Engineer: A tyrosine stands out from one helix of this target, a Gcp-like domain-containing protein from an unclassified Microgenomates group organism, and the starting antibody Fv surrounds it with both chains.

The target is MRLYLDTSDNQKTVVGIDGKRKIYRYESAREQNVLAAISETFKKQKITIADITSVEVVTGPGSFTGLRVGVSIVNALSYALKVSVNGRPAGSLIMPTYGKKPNIQSR

The starting design is VH: EVQLVESGGGLVQPGGSLRLSCAASGFDDFISFVHWVRQAPGKGLEWVAYILPFFDFTYYADSVKGRFTISADTSKNTAYLQMNSLRAEDTAVYYCARHSFFGSEPGTEGYYWGQGTLVTVSS VL: DIQMTQSPSSLSASVGDRVTITCRASQSIYSWLAWYQQKPGKAPKLLIYSASNLYSGVPSRFSGSRSGTDFTLTISSLQPEDFATYYCQQHKSSAYTFGQGTKVEIK

Analyst: That is Tyr79. Binder residues carry VH or VL, all others are the target's, and numbering is sequential along each chain. Every structure and outcome here is computed, and none is measured.

Engineer: The first trial is VH Glu109Asp + VL Tyr96Met. The glutamate rests on Leu93, while the tyrosine meets Tyr79 and hydrogen-bonds to Lys82. Is binding up, down or flat?

Analyst: Down, in the prediction. The aspartate has no steady contact, and the methionine keeps Tyr79 but loses the Lys82 bond. VH Phe101 also loses its bond to Ser72. Either edit could be responsible, so the start remains the working design.

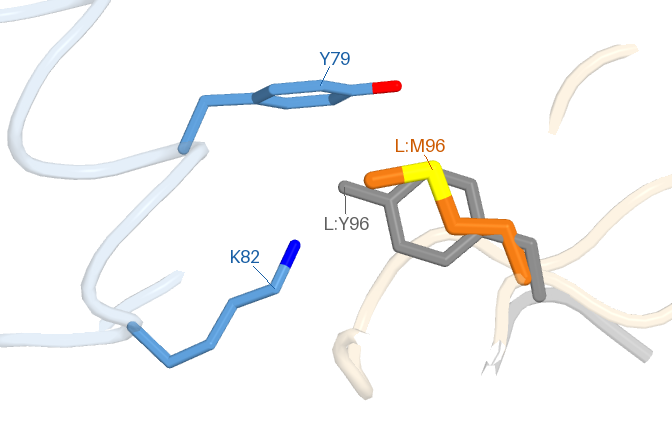
VL Tyr96Met beside Tyr79 and Lys82, with the old side chain gray, the new one orange and target residues blue. Only one of the repeated predictions is pictured each time, with dashes for its possible hydrogen bonds; the description keeps to bonds found in a majority of the models.

Engineer: VH His99 lies against Tyr79. How would VH His99Val change the interaction?

Analyst: It is predicted to weaken it. Valine only grazes Tyr79, and VL His91 loses its hydrogen bond to that residue. A short, nonpolar side chain probably cannot replace the imidazole here.

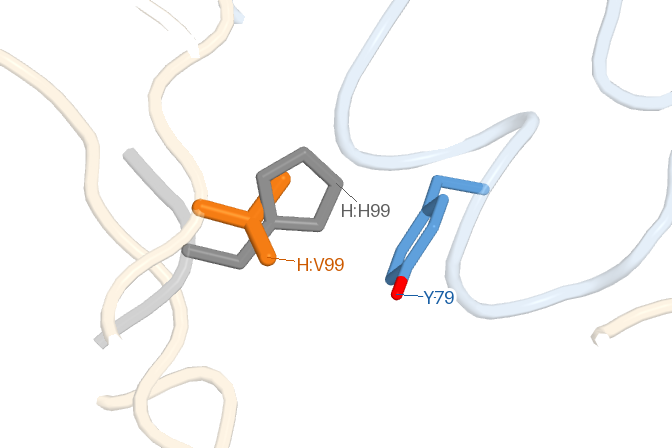
VH His99Val with Tyr79.

Engineer: VH Phe54 touches Leu35 and Ser39. Can VH Phe54Met out-bind the working design?

Analyst: No, it ties in the model. Methionine keeps Leu35 and trades Ser39 for Ile73, so a flexible hydrophobic chain seems sufficient. The phenylalanine stays.

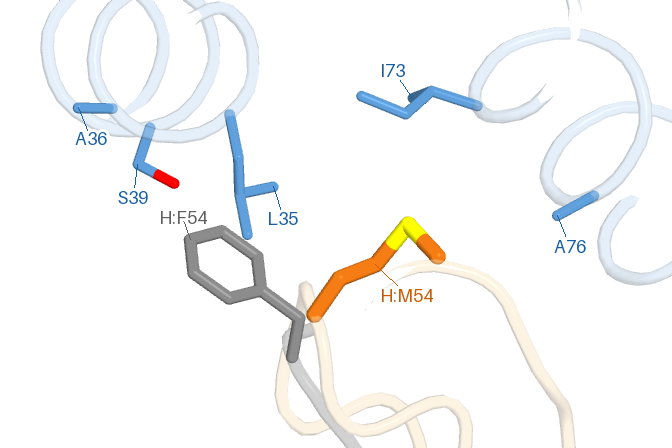
VH Phe54Met near Leu35, Ser39 and Ile73.

Engineer: VH Phe33 covers Tyr79 and Ala80. Up, down or flat for VH Phe33Val?

Analyst: Predicted binding goes up, and this becomes the working design. Valine keeps Tyr79, while VH Tyr50 and VH Leu52 close on Ala80, the tyrosine hydrogen-bonding to its backbone. The larger ring was probably keeping those neighbours away.

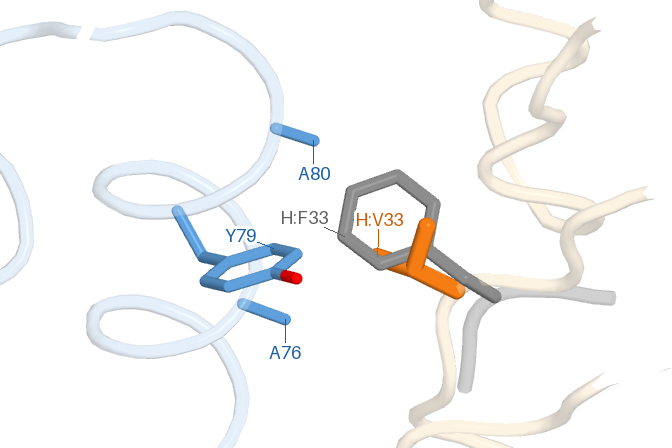
VH Phe33Val beside Tyr79 and Ala80.

Engineer: What would VH Phe30Pro + VH Pro106Ser do? The old residues contact Leu35 and Phe64, respectively.

Analyst: The model expects little change, so neither is kept. The new proline still reaches Leu35, while the serine leaves Phe64 and just brushes Met95. Neither original side chain appears essential.

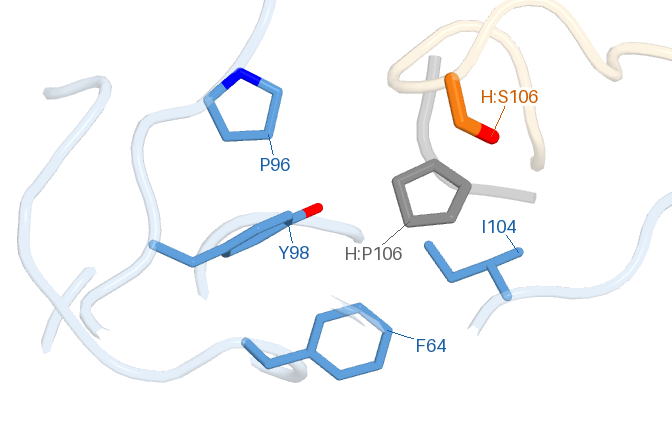
VH Pro106Ser near Phe64 and Pro96.

Engineer: VH Phe55 sits among Leu35, Ile38, Ile49 and Leu77, and VH Phe102 lies on Arg68 and Val69. Can VH Phe55Tyr + VH Phe102Gln beat the working design?

Analyst: No, its predicted binding falls short. Tyrosine keeps those four partners, while glutamine moves to Ser72. A hydroxyl in a hydrophobic pocket may be costly, but the pair leaves the cause open.

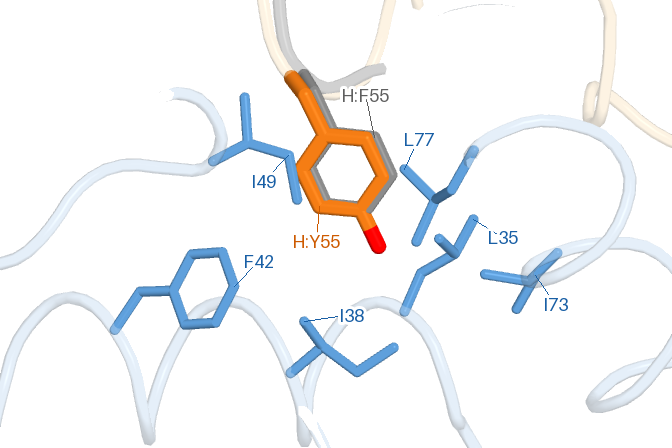
VH Phe55Tyr among Leu35, Ile38, Ile49 and Leu77.

Engineer: Next is VH Phe55Trp + VH Gly103Asn, changing that same pocket residue and a glycine whose backbone bonds to Arg68. Which way does binding go?

Analyst: Flat, as computed, so the working design stands. Tryptophan holds the same four partners, suggesting room for a larger ring. Asparagine preserves the Arg68 bond, which needs only the backbone.

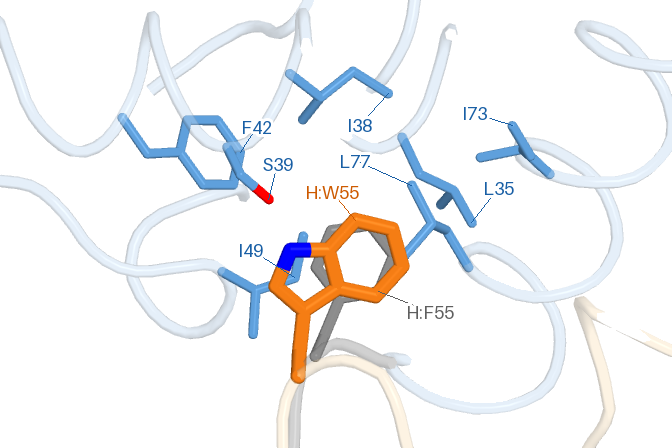
VH Phe55Trp among Leu35, Ile38, Ile49 and Leu77.

Engineer: VH Phe57 contacts Ile49, Ala50 and Leu81, and VL Tyr30 skims Pro89. How would VH Phe57Met + VL Tyr30Leu affect things?

Analyst: They would weaken modelled binding. Leucine finds no steady partner. Methionine shifts from Ala50 to Ala80, and VH Tyr50 and VH Leu52 lose their packing there. It may crowd them out, though the two edits are not separated.

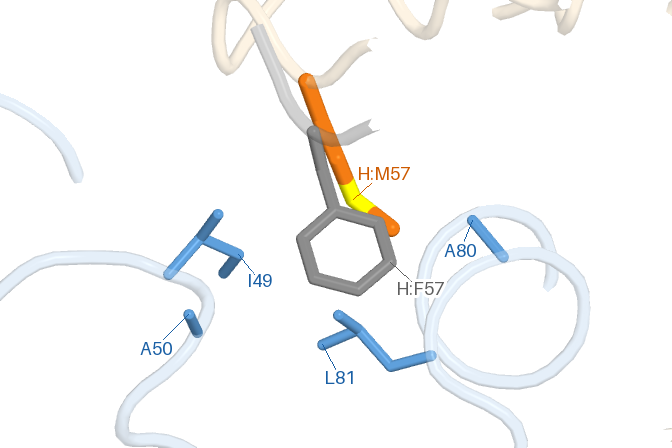
VH Phe57Met near Ile49, Ala50, Ala80 and Leu81.

Engineer: Starting from those same three contacts, can VH Phe57Tyr out-bind the working design?

Analyst: No, the prediction is a tie, and it is not adopted. All three contacts persist, so the ring probably does the work and the hydroxyl adds little.

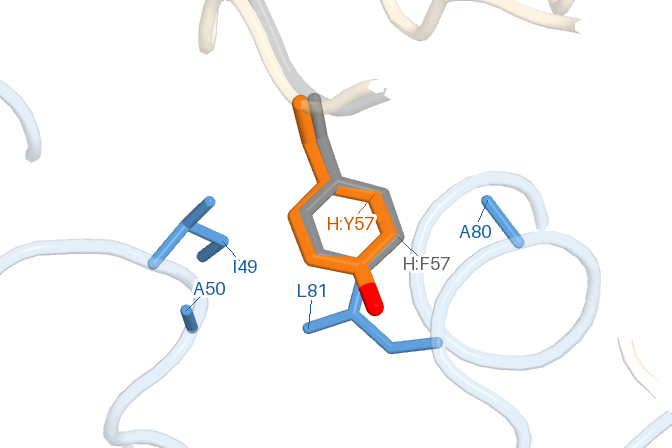
VH Phe57Tyr near Ile49, Ala50 and Leu81.

Engineer: VH Phe101 spans Asn75, Ala76 and Tyr79, with a backbone bond to Ser72. Is VH Phe101Asn up, down or flat?

Analyst: Flat in the model, so it is set aside. The bond survives, but the ring's contacts vanish and the binder shifts. VH Phe102 moves onto Asn75 and bonds to it through its backbone, which may compensate.

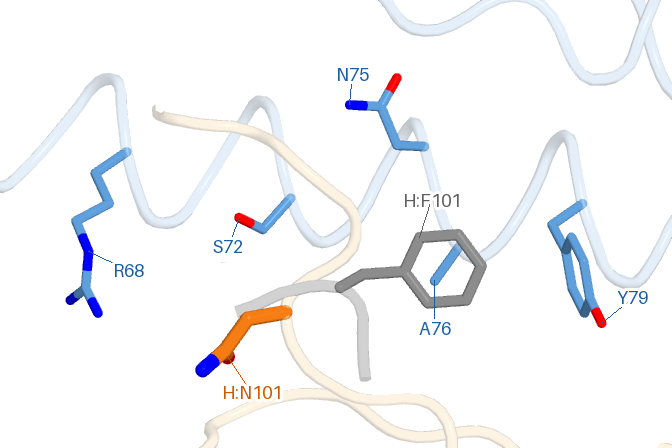
VH Phe101Asn with Ser72, Asn75, Ala76 and Tyr79.

Engineer: What about VH Ile31Val + VH Phe57Tyr? The isoleucine touches Ser72 and Ile73, and the phenylalanine again has Ile49, Ala50 and Leu81.

Analyst: Predicted binding likely wouldn't change, and neither is kept. Both retain their partners. Since the tyrosine alone is neutral, the isoleucine's extra carbon seems dispensable.

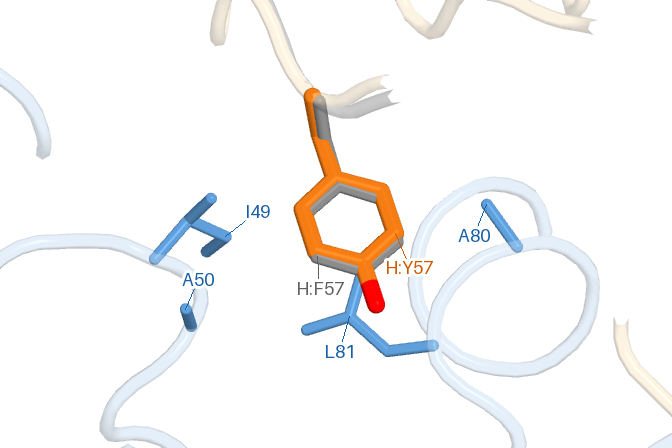
VH Phe57Tyr, from the paired edit, beside Ile49, Ala50 and Leu81.

Engineer: VL Ser94 is only just in reach of Ala80 and Lys82. Can VL Ser94Lys out-bind the working design?

Analyst: Yes, it is predicted to, and it is carried forward. Lysine lies along Leu81 and Lys82, although VL Tyr96 loses a bond to the Tyr79 backbone. With another lysine as a partner, the gain probably comes from its long hydrocarbon stem rather than its charge.

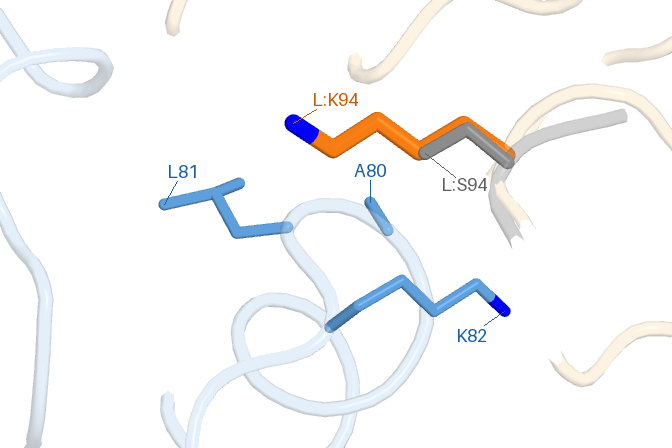
VL Ser94Lys beside Ala80, Leu81 and Lys82.

Engineer: VH Phe55 now contacts Leu35, Ile38, Phe42, Ile49, Ile73 and Leu77, while VH Glu105 grazes Arg68. Which way for VH Phe55Ile + VH Glu105Asp?

Analyst: Down, by the prediction. Isoleucine retains only Ile49 and Leu77, suggesting an underfilled pocket. The aspartate drifts toward Met95, and nearby VH Gly103 loses its Arg68 bond, so both edits may contribute.

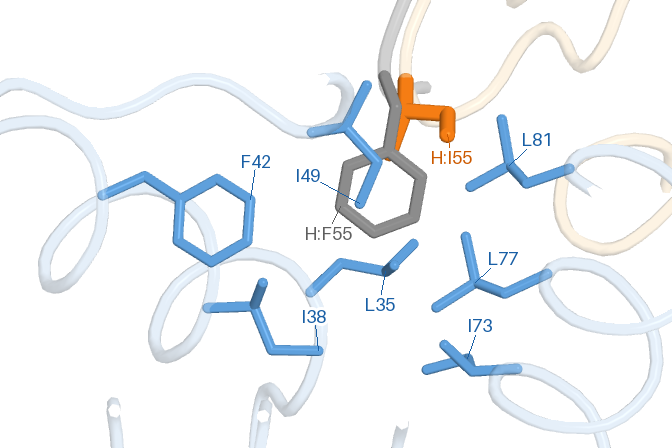
VH Phe55Ile among Leu35, Ile38, Phe42, Ile49 and Leu77.

Engineer: VH Phe102 rests on Arg68 and Val69. VL His91 touches Tyr79, and its backbone bonds to Lys82. How would VH Phe102Ser + VL His91Ser change the interaction?

Analyst: They are predicted to strengthen it, and both join the working design. VH Ser102 hardly reaches Arg68, while VL Ser91 keeps only the Lys82 bond. VH His99 now hydrogen-bonds to Tyr79, and VH Glu105 replaces VH Pro106 on Phe64. Less bulk may let the neighbours settle, but neither edit can claim the credit alone.

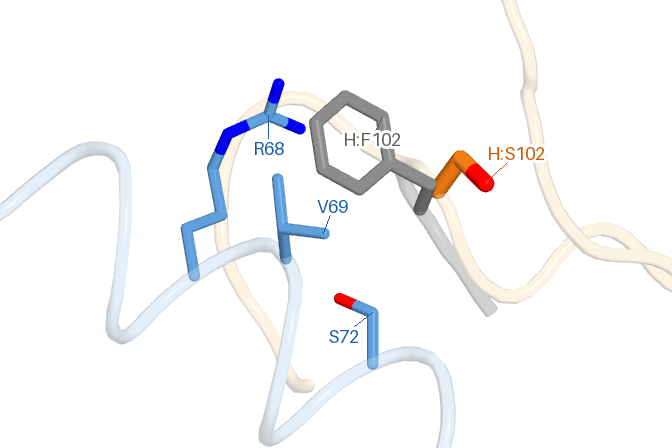
VH Phe102Ser near Arg68, Val69 and Ser72.

Engineer: VH Ser104 lightly touches Phe64 and Arg68. Can VH Ser104Asp do better?

Analyst: No, modelled binding is level, so serine stays. Aspartate bonds to Arg68 through its backbone, with no salt bridge evident. VH Glu105 leaves Phe64, perhaps cancelling any gain.

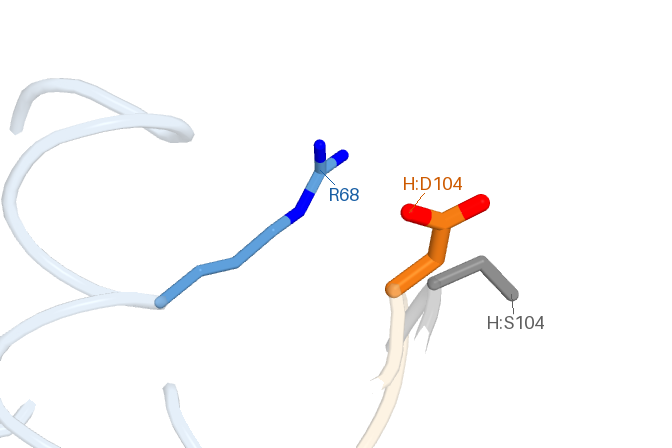
VH Ser104Asp with Arg68.

Engineer: VH Pro106 now sits against Arg68, Val71 and Pro96. Up, down or flat for VH Pro106Ile?

Analyst: Flat, as predicted, so proline stays. Isoleucine adds Ser72, Leu93 and Met95, but the VH His99 bond to Tyr79 and the VH Glu105 contact with Phe64 disappear. The losses plausibly offset the wider reach.

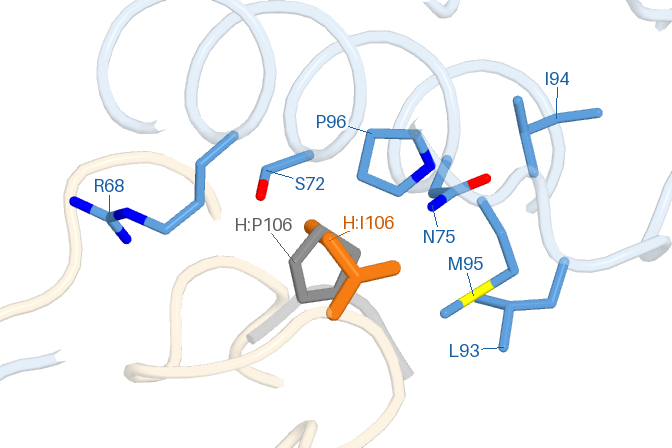
VH Pro106Ile among Arg68, Ser72, Leu93, Met95 and Pro96.

Engineer: Which design comes out best overall?

Analyst: The one carrying VH Phe33Val + VH Phe102Ser + VL His91Ser + VL Ser94Lys. Its predicted binding is far better than the start's, with a confidently modelled interface.

Its sequence is VH: EVQLVESGGGLVQPGGSLRLSCAASGFDDFISVVHWVRQAPGKGLEWVAYILPFFDFTYYADSVKGRFTISADTSKNTAYLQMNSLRAEDTAVYYCARHSFSGSEPGTEGYYWGQGTLVTVSS VL: DIQMTQSPSSLSASVGDRVTITCRASQSIYSWLAWYQQKPGKAPKLLIYSASNLYSGVPSRFSGSRSGTDFTLTISSLQPEDFATYYCQQSKSKAYTFGQGTKVEIK

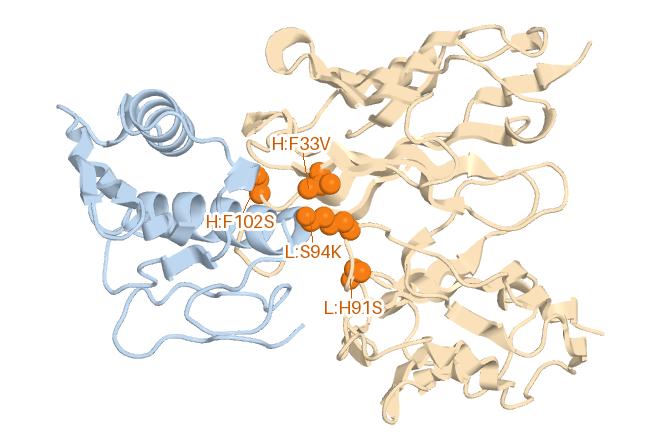
The whole final complex, with the target pale blue, the binder pale orange and the changed side chains as orange spheres.

Engineer: So what does this target want from a binder?

Analyst: The predictions favor surrounding Tyr79 with rings that can also hydrogen-bond, here VH His35, VH His99 and VL Tyr96. They favor a small residue at VH 33, letting VH Tyr50 and VH Leu52 reach Ala80, and a long one at VL 94 along Leu81 and Lys82.

The hydrophobic patch around Leu35, Ile38, Ile49 and Leu77 suits phenylalanine or tryptophan at VH 55, with another aromatic ring at VH 57. Backbone bonds from VH 101, VH 103 and VL 91 hold Ser72, Arg68 and Lys82 and survive the side-chain changes tried at those positions. Serines at VH 102 and VL 91 are favored as a pair.

The models argue against bulk at VH 33 and valine at VH 99. Less certainly, because these edits come in pairs, they disfavor tyrosine or isoleucine at VH 55 and methionine at VH 57 or VL 96.